Student: Which surface of the target, the ribonuclease VapC from Actinomycetes, does this 67-residue minibinder cover?

Target: MSYLVDTNVISELRKTRPSHHVMTWYDHAGDAELFFSVLTLAELRVWEHRLRLRDERAADSLRSWLARMIEFDHRLLPVTREICELWARMNVPDRLPIIDGFLAATARYHGLTVVTGNVKDFARTGVPVLDPFAPR

Starting binder: DDDLDFVQAALIFASKREENEAARAVLREVFGRPVPDDTRFTFAELRAIFESSPEAARIARRVLRER

Predicted starting complex, target first:
Amino acid sequence: MSYLVDTNVISELRKTRPSHHVMTWYDHAGDAELFFSVLTLAELRVWEHRLRLRDERAADSLRSWLARMIEFDHRLLPVTREICELWARMNVPDRLPIIDGFLAATARYHGLTVVTGNVKDFARTGVPVLDPFAPR
Amino acid sequence: DDDLDFVQAALIFASKREENEAARAVLREVFGRPVPDDTRFTFAELRAIFESSPEAARIARRVLRER
Repeated sequence: MSYLVDTNVISELRKTRPSHHVMTWYDHAGDAELFFSVLTLAELRVWEHRLRLRDERAADSLRSWLARMIEFDHRLLPVTREICELWARMNVPDRLPIIDGFLAATARYHGLTVVTGNVKDFARTGVPVLDPFAPR
Repeated sequence: DDDLDFVQAALIFASKREENEAARAVLREVFGRPVPDDTRFTFAELRAIFESSPEAARIARRVLRER
């Protein structure tokens, strides 16, 4: 089983003291492969720019860490034409939030489970979703 | 520092197999420990090993970049 990991889970794993529940999920995932959308990278870069408004040292640290993230580009999934086609179908009859829709379409195309603290954002998409913050 | 930033990113983005291999190398080369080739580590253990010293981070990065 392989996962598409959302921004909020990546942010949690980066913390000095990540949630015990999130670390337990990570440990129990075993040899499962973790993938990330190019849109997740985009959201993390927005976070860096916002952080720079308040804490330049923290933003520099985040920037440096994100610069290392791109060295694992085989884990970084692009938004392809095929994913856009899936996305279009998922937005009928009711629209999804735009980023969440693309994450769901990316997960569907690659057969991945979405890992996110915001499970309600994916509820009607039909893709498998796991909340690593939830107790089990 | 570049090596520390790399290993902190690798904890999330590298494969578990590669992370375990890197951690075993650190234990052997920095700490002189005999470590079985099939030893697996938790997230907390991997992070503690990789961040234990600049030398540990450098060795882990070497292994992770070599695959």

Tutor: A largely hydrophobic patch including Leu13, Tyr26, Phe36, Trp65, Met69 and Phe72, bordered by charged Asp31, Arg68 and Glu71. Every structure and binding outcome here is computed, not measured.

Student: Assess whether Phe13→Ala in the binder damages binding.

Tutor: It does; predicted binding suffers greatly. Phe13, in helix 1, lies against target Ile10, Phe36, Trp65, Met69 and Phe72. Alanine yields no reliable pose, probably because a methyl group cannot fill that pocket.

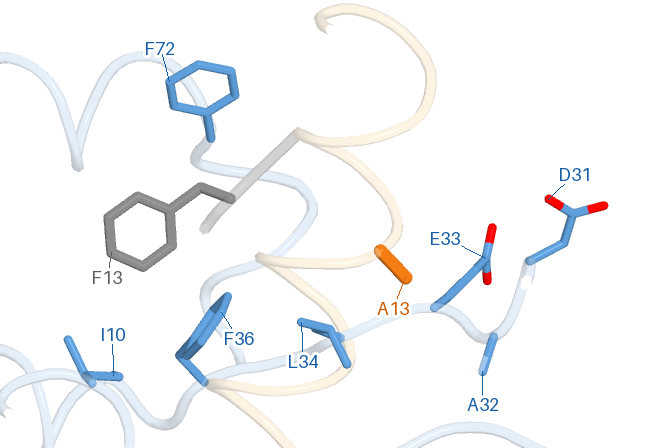
Phe13→Ala laid onto the earlier pose near target Ile10, Phe36 and Phe72, with the old side chain gray, the new orange and target residues blue. Only one of the repeated predictions is pictured each time, with dashes for its possible hydrogen bonds; the text goes by what most predictions agree on, which may be fewer bonds.

Student: What's the verdict on Gln8→Arg?

Tutor: Indifferent: no real predicted change. Both side chains only graze target Trp65 from helix 1, so the starting design stays.

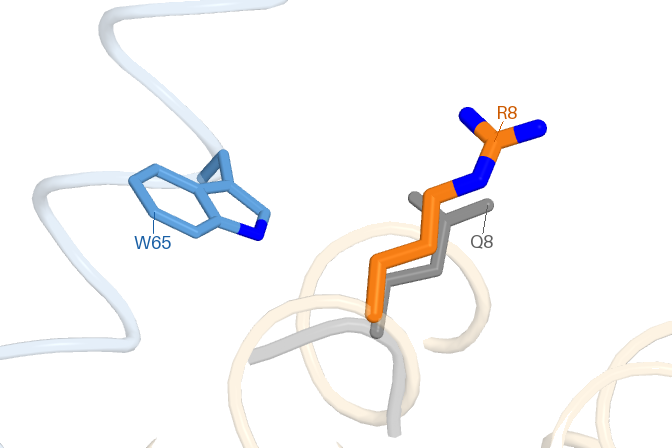
Gln8→Arg beside target Trp65.

Student: What would you expect from Asp2→Glu?

Tutor: Expect stronger binding, probably. Aspartate at this end of helix 1 hardly reaches target Arg68, while glutamate, one carbon longer, forms a salt bridge with it. This becomes the running best.

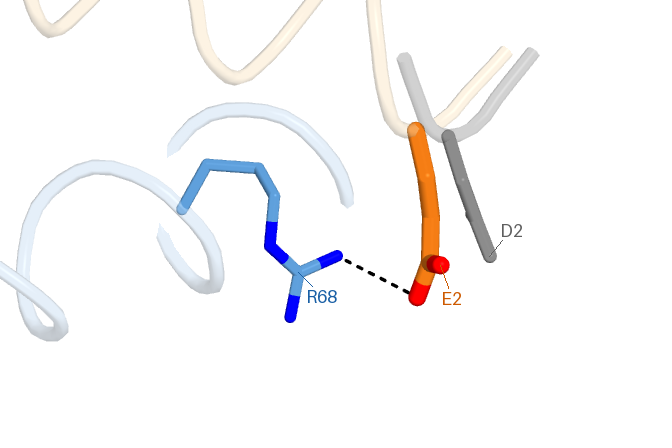
Asp2→Glu beside target Arg68.

Student: Does Arg17→Tyr + Leu46→Ile compromise recognition?

Tutor: Yes, severely, in the prediction, and no credible pose emerges. Arg17 in helix 2 only brushes target Asp31, as Leu46 in helix 3 does target Tyr26. Such faint contacts don't explain the loss, and neither replacement can be singled out.

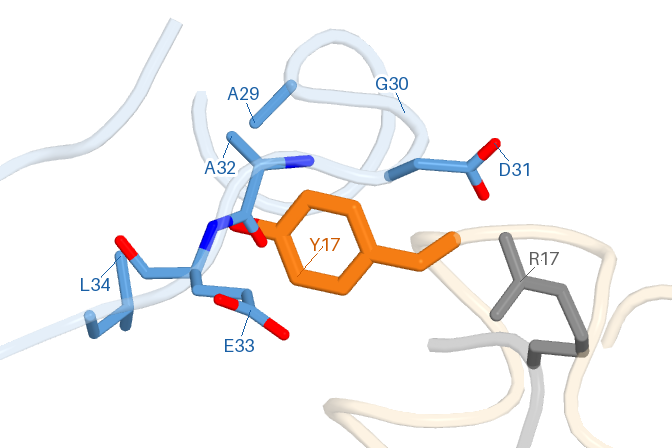
Arg17→Tyr laid onto the earlier pose near target Gly30, Asp31 and Ala32.

Student: Does Phe13→Met + Glu19→Val improve binding?

Tutor: Yes, as predicted, making it the running best. Methionine keeps target Phe36, Met69 and Phe72 but loses Ile10 and Leu34. In helix 2, valine gives up glutamate's hydrogen bond to target Tyr26. These losses don't account for the gain, and this variant alone cannot divide the credit.

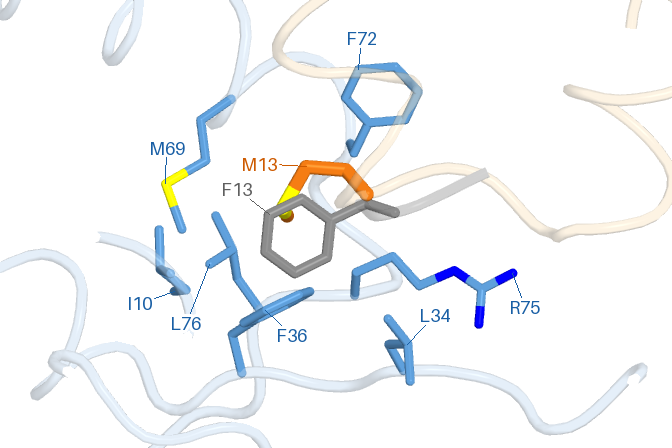
Phe13→Met among target Phe36, Met69 and Phe72.

Student: Assess whether Lys16→Trp damages binding.

Tutor: It does; modelled binding suffers. From helix 2, lysine hydrogen-bonds to the backbone of target Tyr26 and Gly30. Tryptophan rests against Gly30 and Asp31 without those bonds, and binder Arg40 loses its salt bridge to Asp31. Bulk seems a poor substitute for lysine's amino group.

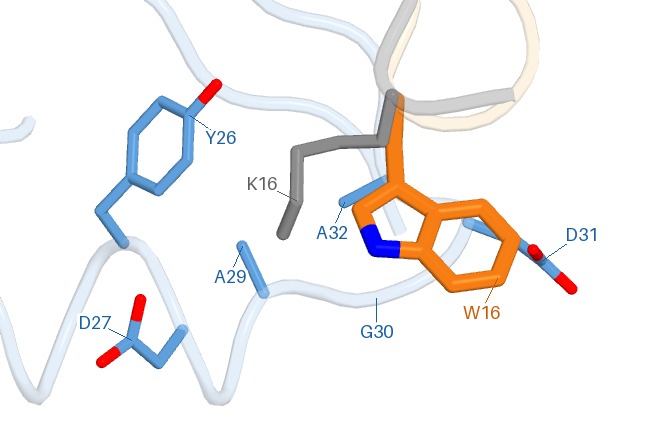
Lys16→Trp near target Tyr26, Gly30 and Asp31.

Student: What's the verdict on Ala9→Tyr + Arg65→Lys?

Tutor: Unfavorable: much weaker predicted binding. Tyrosine in helix 1 adds target Met69 and Phe72 to alanine's contacts with Trp65 and Arg68, but binder Met13 loses touch with Phe72. In helix 4, lysine drops arginine's salt bridge to target Glu71. Crowding, the missing bridge or both could be responsible.

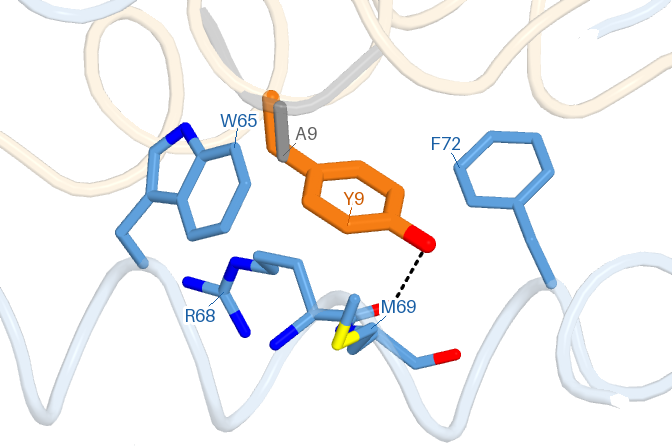
Ala9→Tyr near target Trp65, Arg68, Met69 and Phe72.

Student: What would you expect from Phe43→Met?

Tutor: Expect far weaker binding, likely. Phe43, in helix 3, nestles against target Leu13, Met23 and Tyr26. Methionine is also hydrophobic but loses Met23, suggesting that this patch prefers a broad, rigid ring.

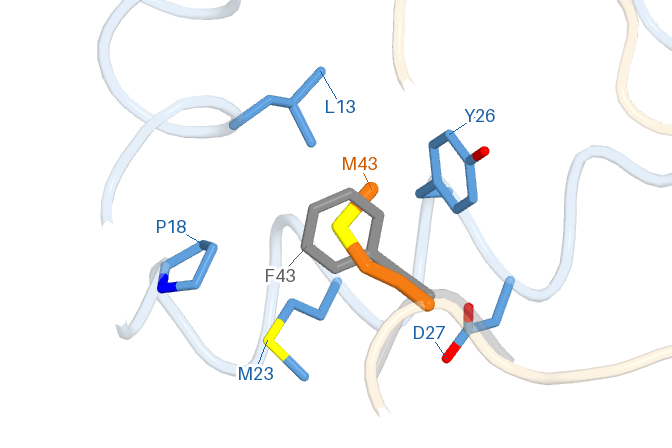
Phe43→Met near target Leu13, Met23 and Tyr26.

Student: Does Asp5→Ser + Leu11→Phe compromise recognition?

Tutor: Yes, predicted recognition weakens. Both sit in helix 1. Serine loses aspartate's hydrogen bond to target Ser64 and its contact with Arg68, while position 11 keeps its backbone hydrogen bond to target Tyr26. Removing an acid beside Arg68 may hurt, but the two effects aren't separated.

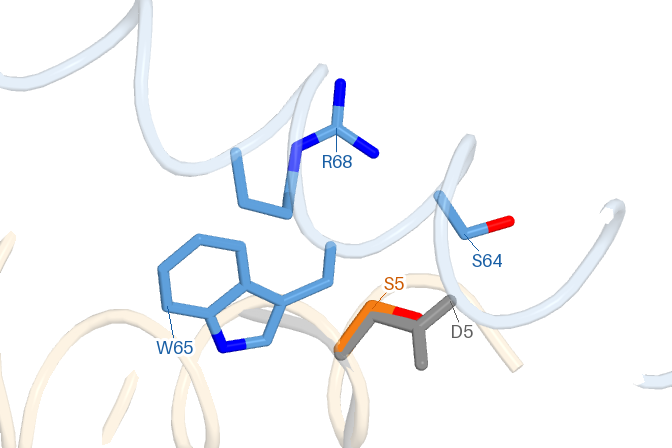
Asp5→Ser near target Ser64, Trp65 and Arg68.

Student: Does Lys16→Glu improve binding?

Tutor: No, predicted binding is far worse, with no dependable pose. Glutamate cannot donate lysine's hydrogen bonds to the target backbone, and it would bring negative charge near target Asp27 and Asp31, a plausible source of repulsion.

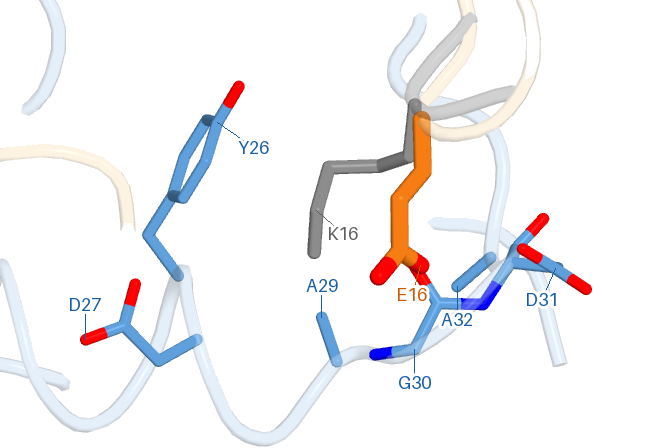
Lys16→Glu laid onto the earlier pose near target Tyr26, Asp27, Gly30 and Asp31.

Student: Assess whether Phe43→Lys damages binding.

Tutor: It does; computed binding drops sharply. Lysine still touches target Leu13, Met23 and Tyr26, and even adds a hydrogen bond to Leu13's backbone. A flexible, charged chain presumably suits this greasy surface less well than a ring does.

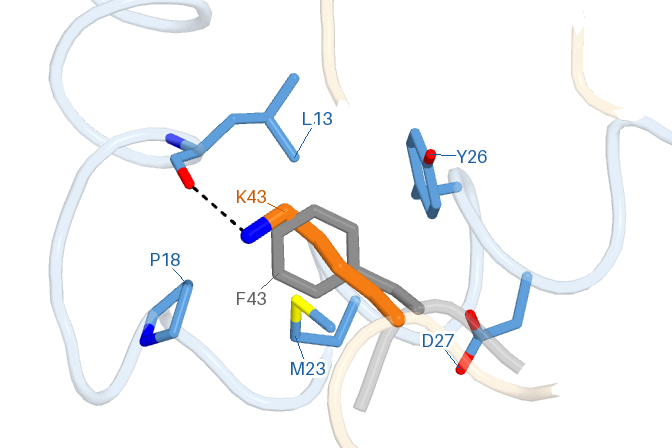
Phe43→Lys near target Leu13, Met23 and Tyr26.

Student: What's the verdict on Met13→Phe?

Tutor: Favorable: stronger predicted binding, and a new running best. The ring keeps methionine's partners and adds target Val5, Ile10, Leu34 and Arg75, apparently filling the pocket more completely. With phenylalanine restored, the earlier paired gain points to Glu19→Val, perhaps because it removes an acid near an acidic stretch of the target.

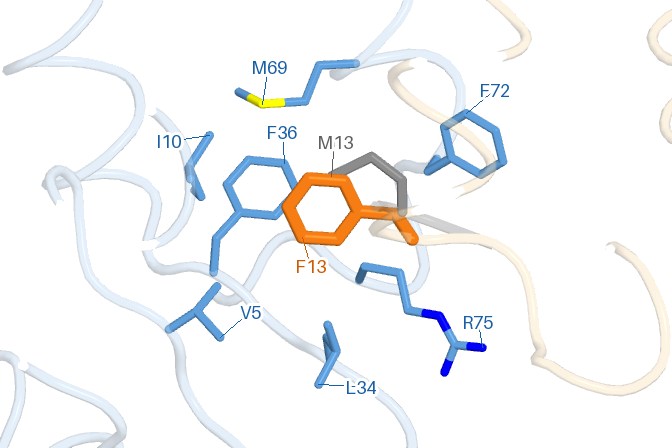
Met13→Phe among target Val5, Ile10, Leu34, Phe36, Met69 and Phe72.

Student: What would you expect from Leu11→Lys?

Tutor: Expect much weaker binding. The backbone hydrogen bond to target Tyr26 survives, so the position's own contacts give no explanation. Nearby, binder Asp5 and Ala9 lose some packing, so leucine may help seat helix 1.

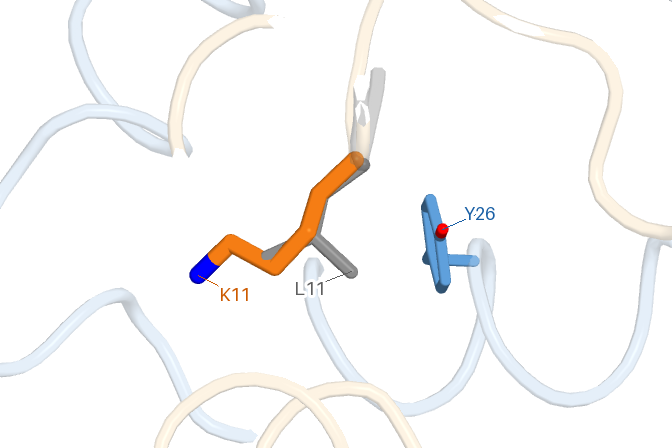
Leu11→Lys beside target Tyr26.

Student: Does Phe13→Val + Lys16→Arg compromise recognition?

Tutor: Yes, heavily, by prediction. Valine retains only target Phe36, Met69 and Phe72, and loses the backbone hydrogen bond to Arg75. Arginine keeps the bond to target Tyr26's backbone but not Gly30's. An underfilled pocket would echo the alanine result, though either replacement could contribute.

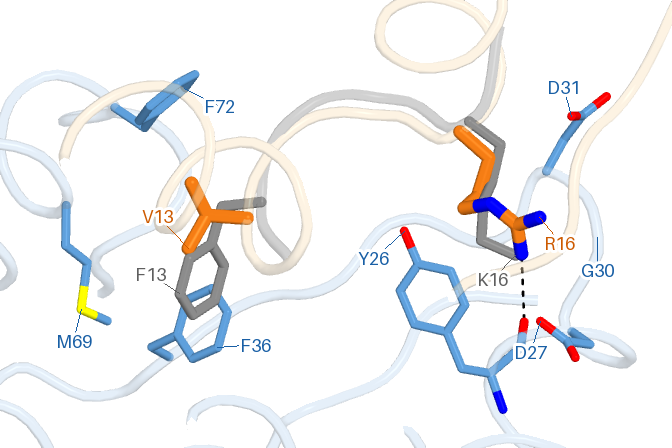
Phe13→Val + Lys16→Arg near target Tyr26, Gly30, Phe36, Met69 and Phe72.

Student: Does Leu11→Phe + Phe13→Trp improve binding?

Tutor: No, it makes modelled binding far worse. Phe11 adds packing against target Tyr26. Trp13 picks up target Trp65 but loses Val5, Ile10, Leu34 and Arg75. Tryptophan may be too large to settle in, but Phe11 also appears in an earlier weakened variant, so the cause is uncertain.

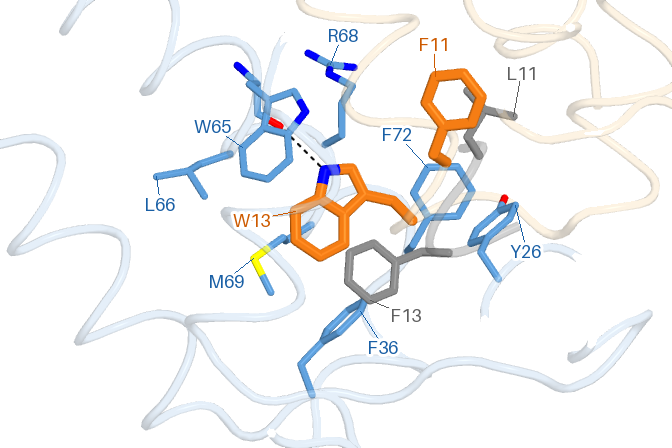
Leu11→Phe + Phe13→Trp near target Tyr26, Phe36, Trp65, Met69 and Phe72.

Student: Assess whether Phe43→Tyr damages binding.

Tutor: It doesn't; predicted binding is stable. Tyrosine preserves the ring's contacts with target Leu13, Met23 and Tyr26, consistent with an aromatic preference. Its extra hydrogen bond to Leu13's backbone brings no clear benefit, so Phe43 stays.

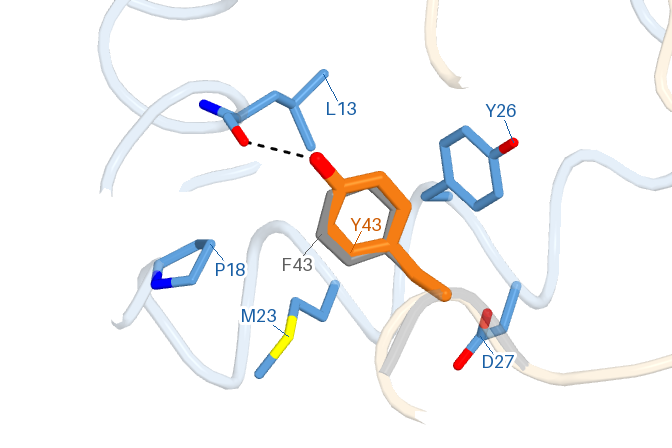
Phe43→Tyr near target Leu13, Met23 and Tyr26.

Student: What's the verdict on Gln8→Thr + Leu46→Phe?

Tutor: Indifferent: no real computed change. Threonine hydrogen-bonds to target Trp65 and phenylalanine leans on target Tyr26, where the old residues scarcely touch. Binder Asp5 and Ala9 lose some packing, possibly offsetting those additions. Neither replacement is kept.

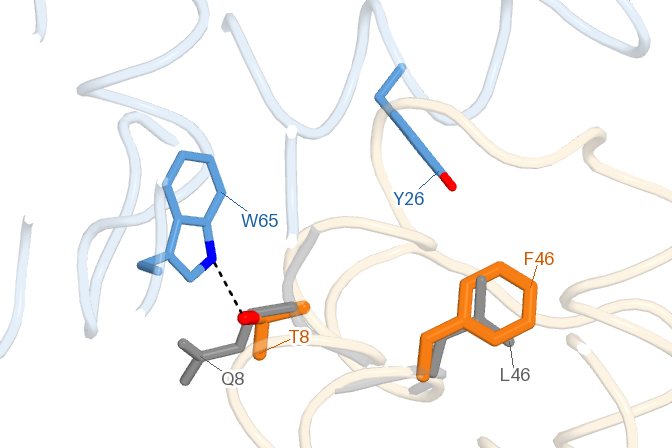
Gln8→Thr + Leu46→Phe beside target Trp65 and Tyr26.

Student: Which design comes out best overall?

Tutor: The one carrying Asp2→Glu + Glu19→Val, with Phe13 restored. Its modelled interface is confident, and its predicted binding is far better than the start's.

Final binder: DEDLDFVQAALIFASKREVNEAARAVLREVFGRPVPDDTRFTFAELRAIFESSPEAARIARRVLRER

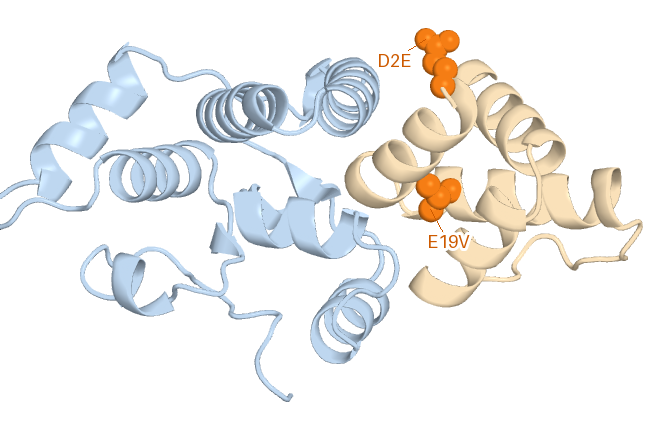
The whole final complex, with the target pale blue, the binder pale orange and side chains that differ from the start as orange spheres.

Student: So what does this target want from a binder?

Tutor: The predictions favor two aromatic anchors: phenylalanine at binder position 13, in the pocket around target Phe36, Met69 and Phe72, and phenylalanine or tyrosine at 43, against target Leu13, Met23 and Tyr26. Around them, they favor binder Lys16 bonding to the target backbone, Glu2 reaching target Arg68, Leu11 retained, and valine over glutamate at 19. Keeping binder Asp5, Ala9 and Arg65 looks prudent, though each changes only in a pair. Position 8 appears tolerant.

They disfavor a tiny side chain at 13, methionine or lysine at 43, an acid or bulky ring at 16, and lysine at 11. Extra contacts alone are no promise of better predicted binding.